Binder design against a RidA family protein

The target is a bacterial RidA family protein: MSDIKRWQGQAKGRNRAVEHEGIVYTVATAGAPDRAIQEQTRLALQAIDDNLADAGSDKTRLLSVQIFLEDMDQKSAMDEVWCDWVGEDWQGWPQRACVGAKLAPNTLVEIVVTAAKN

The starting binder is an antibody Fv, numbered sequentially along each chain: VH: QVQLLESGGKLVKPGGSLRLSCAASGFTDPIHFDIWIRQAPGKGLEWISYINSTGSLIIYADSLMGRFTISRDNAKNSLYLQMNSLRTEDTAVYYCARSGQFRTKGGEYHLPIKHWGQGTLVTVSS VL: DIVMTQSPLSLPVTPGEPASISCRSSQSLLNDEGNNFLEWYLQKPGQSPQLLIYLASNRASGVPDRFSGSGSGTDFTLKISRVEAEDAGVYYCMQSFQVPYTFGGGTKVEIK

The two are predicted to dock like this:
């Protein structure tokens, strides 16, 4: 029986990352009133990188990703940033869904990630 | 060393125009935004306009709509504020400012206004 | 627009004594992630503003630990545990929760 490891974030009622039995779970946003979709995506992915590293993983270990967009017309702009970040090696790509959803005020994108621990 | 340096402030008559410049140097963060903020003599600070690093998002204070235009030239690392139809109430020291980038203890990134130029005085008087 | 109200407007302080400055916003600055979008700035005489505190409670790099920020939602406080002569100036709170960013009216701290 393995413990559940948790990395505390700022929000009440949730952690920024959790690890159990070699699987890391994390999520990020970067909402602000004056931040365009590409900037929010880059900053959210930077936070994902850091959360994965803290939990002993990295973006080569991605399993599943869900991306929520406030405005699906912005999907191609978000994907420009995503594809640059994830890289060109298909063997490192996660399975992924990208869907529209109402998000918190000033939040254009929310990225939910599972990854294998190293 | 990071630096913002405003220039172009001078005495202008009401109804005139003036272009302010802000030269940026020493910055390495690709994700940032810049703003113009003014301070009338003996008064507080007033946010005027916002521009992100690519120029794709620009926002103005409602009170100045239509008279001021912010722009940037990334090849020259410069920001500009074009001020038209100037009024005596536009008399102020004008600052350009740039966001920093900080990782919170909660693991999120925040871009507070951190870097300020020294300011340039615009006087609108007949 | 979010209205920011500071008090007091003027604060004479004896060197070595504590100081406390209040800032109130017309609506909550707390986002869904638990962050309060409130910054504190100091403008020393003849200088441009400098960042002291971001997200209500985080000290900016190089800011002495005698400065601390607290509060959440609509009520925020900046404290100086032991005021020094170099702390004189006008202190501003600013909300960065929504555009247009808005400042409080300022608190002038004078060293007696």
């Amino acid at each position: 029986m393995s413990d559940i490891k948790r990395w505390q974030g700022q929000a009440k009622g949730r952690n920024r990352a959790v690890e159990h039995e070699g699987i890391v779970y994390t999520v990020a946003t970067a909402g602000a009133p004056d931040r365009a979709i590409q900037e929010q995506t880059r900053l959210a992915l930077q936070a994902i990188d850091d959360n994965l590293a803290d939990a002993g993983s990295d973006k080569t270990r991605l399993l599943s990703v869900q991306i929520f967009l406030e405005d699906m017309d912005q999907k191609s702009a978000m994907d420009e940033v995503w594809c640059d970040w994830v890289g060109e090696d298909w063997q490192g790509w996660p399975q992924r869904a990208c869907v529209g959803a109402k998000l918190a005020p000033n939040t254009l994108v929310e990225i939910v990630v599972t990854a294998a621990k190293n | 060393q990071v630096q913002l340096l405003e220039s172009g402030g001078k005495l202008v008559k009401p109804g005139g125009s003036l272009r302010l410049s802000c030269a940026a140097s020493g910055f390495t963060d690709p994700i940032h935004f810049d703003i113009w903020i003014r301070q009338a003599p003996g008064k507080g600070l007033e946010w005027i306009s916002y521009i992100n690093s690519t120029g794709s998002l620009i926002i103005y204070a409602d009170s100045l709509m239509g008279r001021f235009t912010i722009s940037r030239d990334n090849a020259k690392n410069s920001l500009y504020l074009q001020m038209n139809s100037l009024r005596t109430e536009d008399t102020a020291v004008y600052y350009c400012a740039r966001s920093g980038q900080f990782r919170t203890k909660g693991g999120e990134y925040h871009l507070p206004i951190k870097h300020w130029g020294q300011g340039t005085l615009v006087t609108v008087s007949s | 627009d979010i209205v920011m109200t500071q008090s007091p407007l003027s604060l004479p302080v004896t060197p070595g004594e504590p100081a406390s400055i209040s800032c109130r916003s017309s609506q909550s600055l707390l986002n869904d992630e638990g962050n309060n979008f409130l910054e504190w700035y100091l403008q020393k005489p003849g200088q441009s503003p400098q960042l002291l505190i971001y997200l209500a409670s985080n000290r900016a790099s190089g800011v002495p630990d005698r400065f601390s920020g607290s509060g959440s939602g609509t009520d925020f406080t900046l404290k100086i545990s032991r005021v020094e002569a170099e702390d004189a100036g006008v202190y501003y709170c600013m909300q960065s929760f929504q555009v247009p960013y808005t400042f409080g009216g300022g608190t002038k701290v004078e060293i007696k």

All structures and changes in binding described here are predicted, not measured.

The first step is H:G106Y in CDR-H3 (H: and L: mark the binder's heavy and light chains, and target residues have no prefix). The glycine only grazes Q8, G9, Q10 and R16. The change seems not to matter for predicted binding, so the starting design remains the baseline. The tyrosine lies against Q8, G9 and Q10, its backbone hydrogen bonds to R16, and the backbone of L:G34 gains a hydrogen bond to Q10. These added contacts bring no evident benefit.

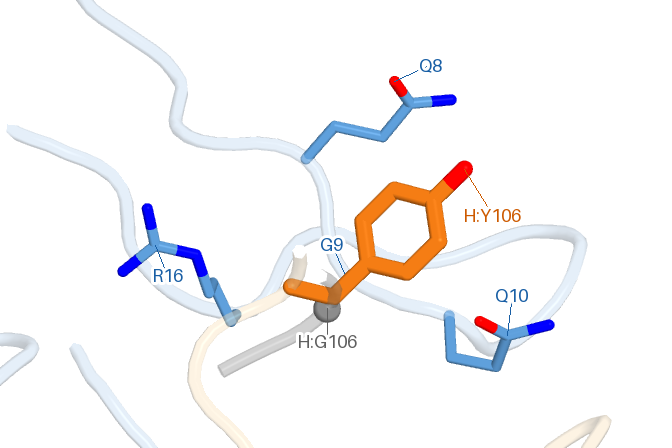
H:G106Y beside Q8, G9, Q10 and R16, with the old residue in gray, the new side chain in orange and target residues in blue. Each close-up shows one of several predicted models, with close polar atoms joined by dashes; a bond that most other predictions lack is treated as absent in the text.

The next step pairs L:S96V with L:Y101F in CDR-L3, where the serine brushes P33 and the tyrosine hydrogen bonds to D34. With these changes, the binder is expected to bind less tightly, and both are dropped. No reliable pose emerges. Phenylalanine lacks the hydroxyl that can bond to D34, a plausible cost, though the valine may also contribute.

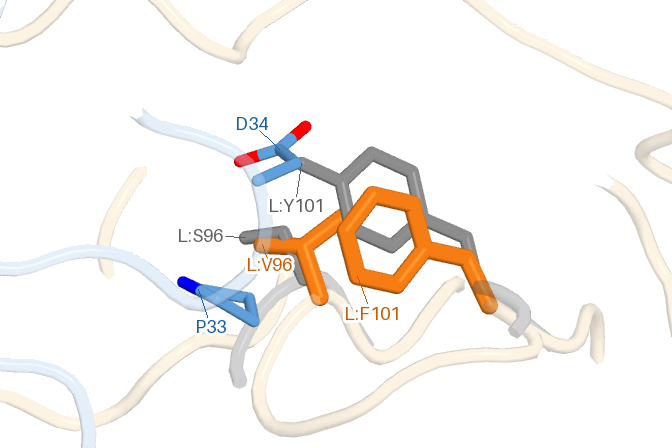
L:S96V and L:Y101F near P33 and D34, overlaid on the earlier pose.

H:R103I and L:D32N come together. The CDR-H3 arginine forms salt bridges with D50 and D54, close to the like charge of R16. The CDR-L1 aspartate rests on A104 and holds R14 through a salt bridge and a backbone hydrogen bond. Once both changes are in the sequence, predicted affinity is lower, and the baseline stands. The variant cannot be placed with confidence. Each change removes a charge that was paired with the target, so either could be responsible.

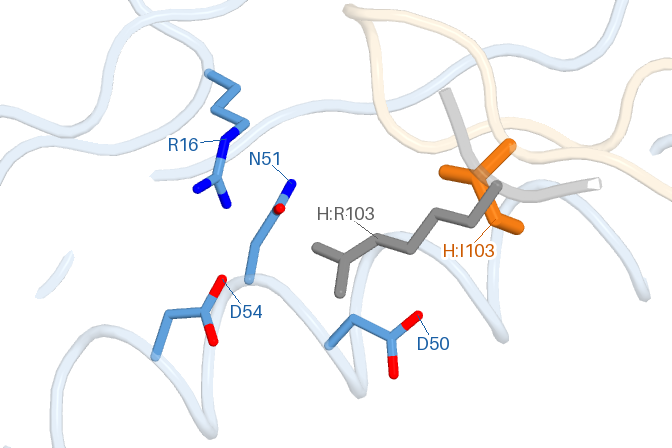
H:R103I overlaid on the earlier pose, with R16, D50, N51 and D54.

H:G107D replaces a CDR-H3 glycine in slight contact with R16 and A47. Set against the baseline, this variant is a weaker binder in the prediction and is not kept. Its binding geometry is uncertain. An aspartate might in principle pair with R16, but the loop may need the small size or backbone freedom of glycine more.

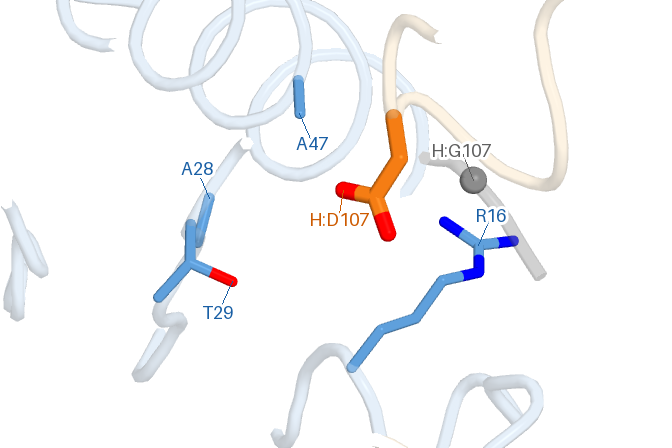
H:G107D overlaid on the earlier pose, among R16, A28, T29 and A47.

H:R103H alters only the arginine that bridges to D50 and D54. The prediction flags it as probably looser than the baseline, so the arginine stays. There is no dependable pose to inspect. Histidine is shorter and mostly neutral at physiological pH, which suggests that this acidic patch needs a positive charge on a long side chain.

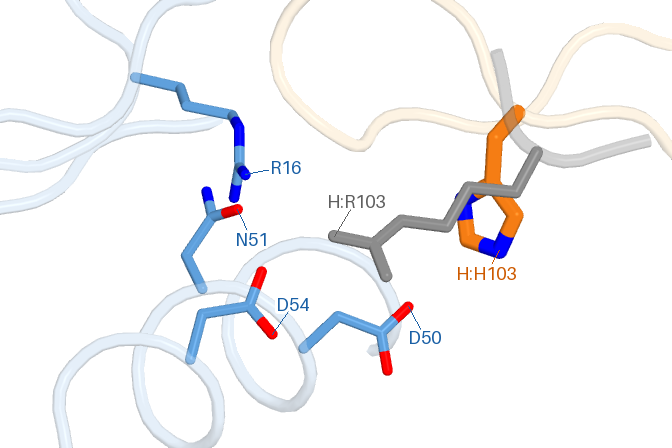
H:R103H with R16, D50, N51 and D54, shown on the earlier pose.

H:Y50H is in CDR-H2, where the tyrosine sits against D34 and hydrogen bonds to its backbone. The change seems to help predicted binding and enters the baseline. The histidine still leans on D34, though without the hydrogen bond in this model. The contacts do not explain the gain; a smaller polar ring may simply fit better beside the aspartate.

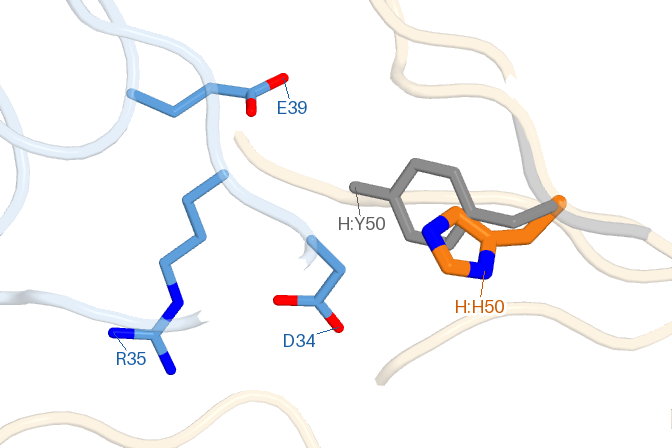
H:Y50H beside D34, R35 and E39.

L:G34D changes a CDR-L1 glycine that just reaches Q10. With it, the binder is expected to bind much less tightly, and the change is discarded. The model gives no trustworthy placement. The added side chain may crowd the target loop around Q10 or restrict a backbone shape that glycine allows.

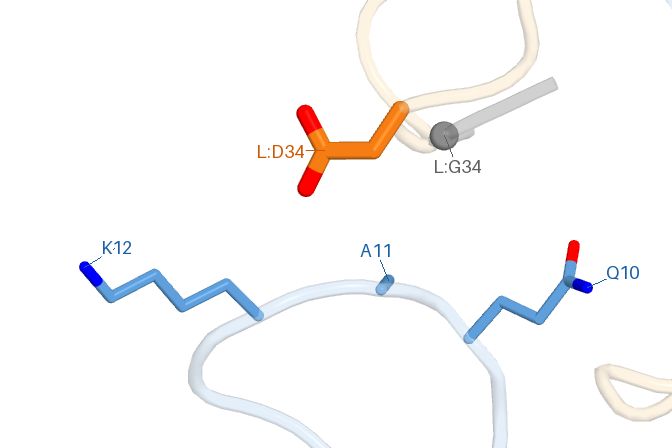
L:G34D near Q10, A11 and K12.

L:Y101E replaces the tyrosine that hydrogen bonds to D34. Once the glutamate is in place, computed affinity is far lower, so the baseline keeps its tyrosine. No pose is firm enough to read contacts from, but the likely reason is that a hydrogen bond donor gives way to a negative charge facing another carboxylate.

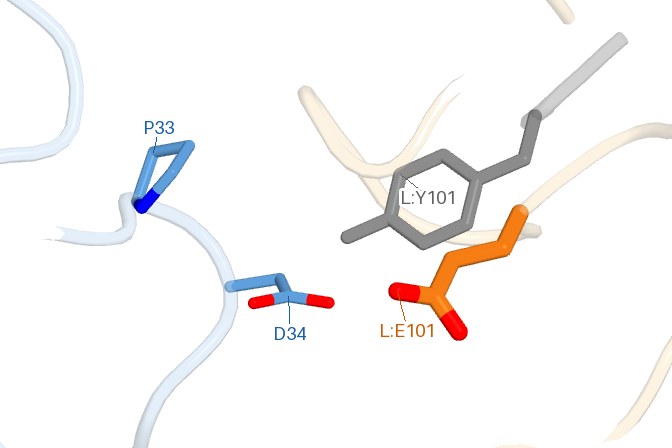
L:Y101E next to P33 and D34.

The next step combines H:L111Y and L:G34E. The CDR-H3 leucine lies against L43, and the glycine skims Q10. Compared with the baseline, the variant is modelled as a much weaker binder and is set aside. Its position on the target is unresolved. An acid at L:34 is again suspect, but a bulkier, more polar tyrosine could also spoil the contact between the two leucines.

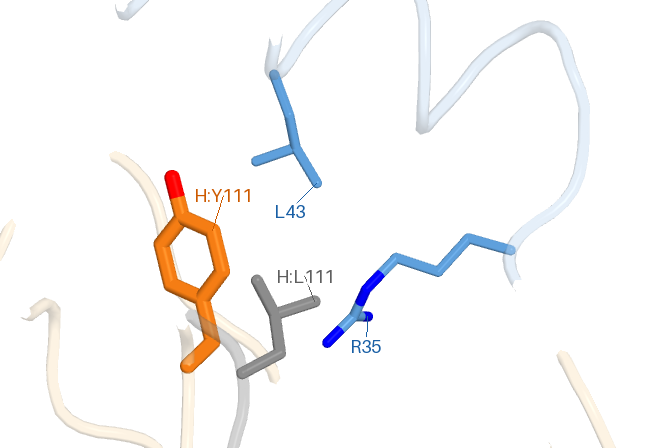
H:L111Y with R35 and L43.

H:F33Y and L:Y101K both border D34, which the CDR-H1 phenylalanine touches and the light chain tyrosine holds by a hydrogen bond. The prediction flags the pair as probably tighter than the baseline, and both are carried forward. L:K101 forms a salt bridge with D34, while H:Y33 hardly reaches it. Elsewhere, H:L57 adds contact with A36 and H:I59 settles against D34 again. The salt bridge is an appealing explanation, given the opposite result with glutamate, but neither change is tested alone.

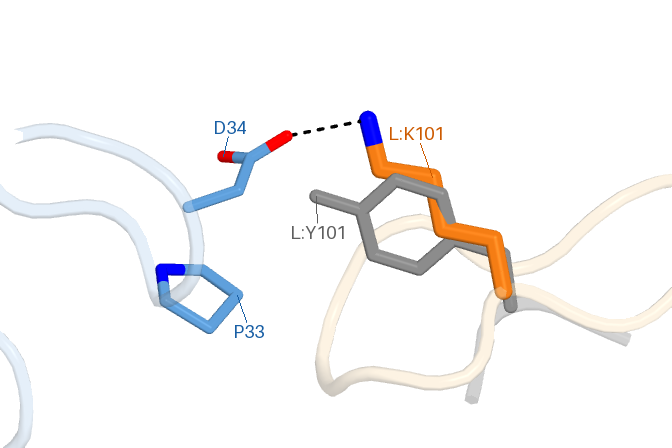
L:Y101K next to P33 and D34.

L:G34D is tried on this new baseline, where the glycine still makes only glancing contact with Q10. It seems to hurt predicted binding and is left out. This time the contacts can be read: L:D34 makes a backbone hydrogen bond to Q10, rests on A11 and hydrogen bonds to the backbone of K12. Its neighbour L:E33, however, loses a backbone-to-backbone hydrogen bond with A11. The new contacts may come at the price of disturbing how the two loops meet.

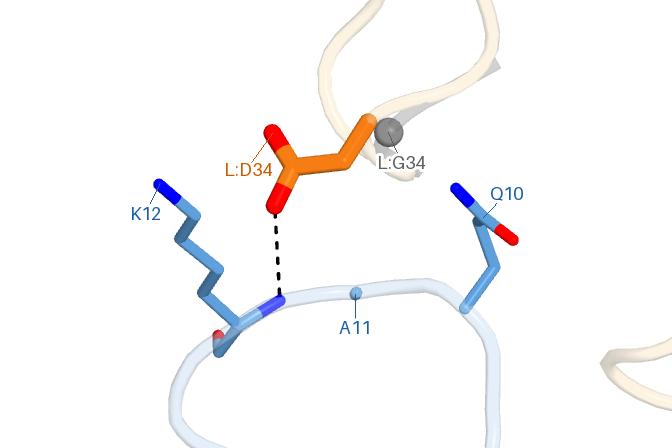
L:G34D alongside Q10, A11 and K12.

H:R103K and H:G106F are both in CDR-H3. The arginine pairs with D50 and D54 near R16, and the glycine lightly touches Q8, G9, Q10 and R16. With the two changes, the binder is expected to bind more tightly, and it becomes the baseline. The lysine keeps the D50 salt bridge, gives up D54 and no longer sits close to R16. The phenylalanine covers Q8, G9 and Q10. H:Q101 also gains a hydrogen bond to Q46, while H:Y109 loses contact with L43. Less repulsion from R16 and added packing may both help. Tyrosine at H:106 made no clear difference earlier, which hints at a role for the lysine without isolating it.

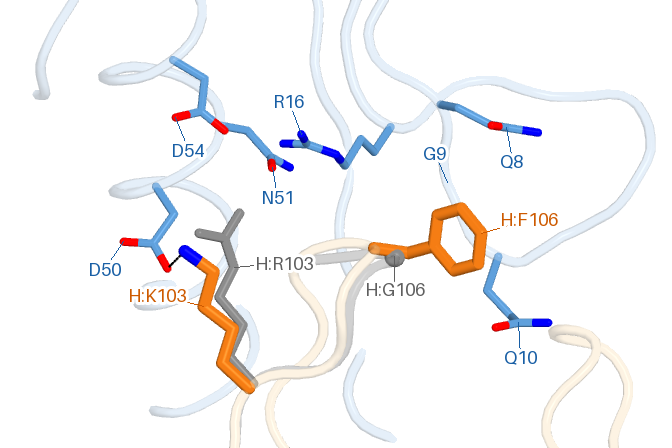
H:R103K and H:G106F with Q8, G9, Q10, R16, D50 and D54.

H:H50Y restores the original tyrosine, together with L:N35F in CDR-L1. In the current baseline the histidine both touches D34 and hydrogen bonds to its backbone, and the asparagine grazes Q10. Once these changes are in, predicted affinity is lower, and neither is kept. The tyrosine makes the same contacts as the histidine, and the phenylalanine presses on Q10. L:E33 trades its salt bridge with R14 for a hydrogen bond to T29. That trade may be costly, and the result also fits the earlier preference for histidine at H:50.

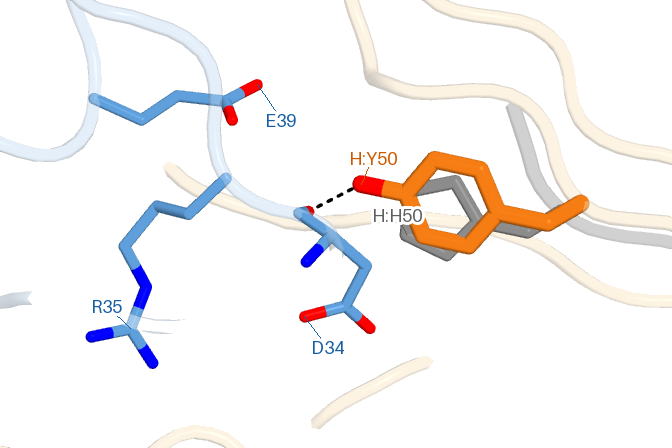
H:H50Y beside D34, R35 and E39.

H:F106Q and H:Y109K replace two aromatic residues of CDR-H3. The phenylalanine lies over Q8, G9 and Q10, while the tyrosine runs along Q46, A47 and D50 and hydrogen bonds to D50. Against the baseline, the variant is computed to be a far weaker binder and is dropped. No convincing pose is found. Flexible polar side chains probably cannot replace the packing of the rings, even with D50 available to a lysine, though the two effects cannot be separated.

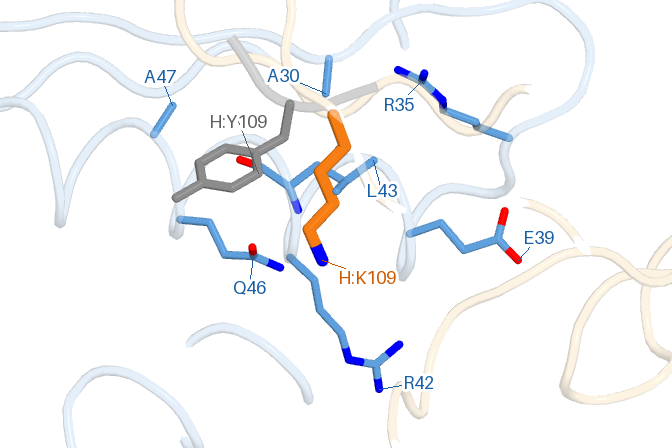
H:Y109K overlaid on the earlier pose, with target residues including L43, Q46 and A47.

H:L57I changes a CDR-H2 leucine that spans D34, R35 and A36. The prediction flags it as probably looser than the baseline, so the leucine stays. The isoleucine keeps R35 and A36 but loses D34. Branching closer to the backbone probably makes it a poorer match for this loop, despite its equal size.

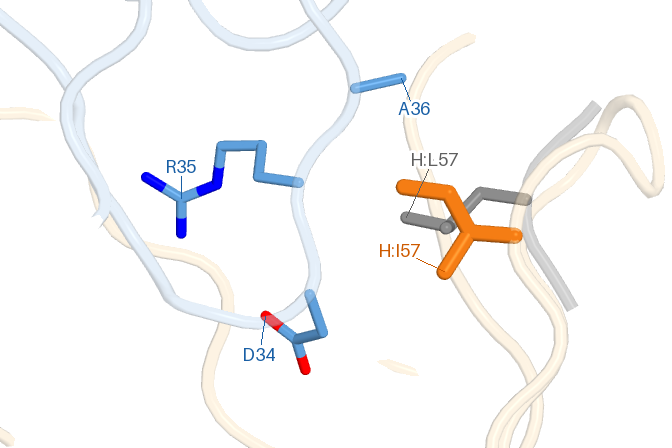
H:L57I against D34, R35 and A36.

The best design overall carries H:F33Y, H:Y50H, H:R103K, H:G106F and L:Y101K. It is predicted to bind much better than the starting design, with moderate confidence in the modelled interface.

Its sequence is: VH: QVQLLESGGKLVKPGGSLRLSCAASGFTDPIHYDIWIRQAPGKGLEWISHINSTGSLIIYADSLMGRFTISRDNAKNSLYLQMNSLRTEDTAVYYCARSGQFKTKFGEYHLPIKHWGQGTLVTVSS VL: DIVMTQSPLSLPVTPGEPASISCRSSQSLLNDEGNNFLEWYLQKPGQSPQLLIYLASNRASGVPDRFSGSGSGTDFTLKISRVEAEDAGVYYCMQSFQVPKTFGGGTKVEIK

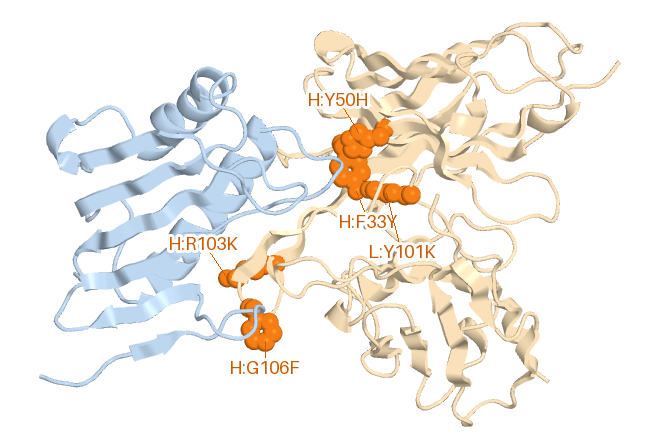
The whole final complex, with the target in pale blue, the binder in pale orange and side chains that differ from the start as orange spheres.

For this target, the predictions favor a positive side chain at each of two acidic sites: L:K101 facing D34 and H:K103 facing D50, although each lysine arrives alongside another change. Around D34 they also favor histidine over tyrosine at H:50 and leucine over isoleucine at H:57, with H:I59 adding packing. The target helix is covered by the largely nonpolar H:I31, H:Y109 and H:L111, supported by hydrogen bonds from H:N52 to E39 and from H:Q101 to Q46. The loop from Q8 to Q10 accepts an aromatic ring at H:106, and the acidic L:E33 pairs with R14 nearby.

The predictions disfavor an acid at L:101, loss of the positive charge at H:103, and swapping both rings at H:106 and H:109 for flexible polar residues. They also favor keeping glycine over an acidic side chain at L:34 and H:107, even though these glycines make little contact themselves.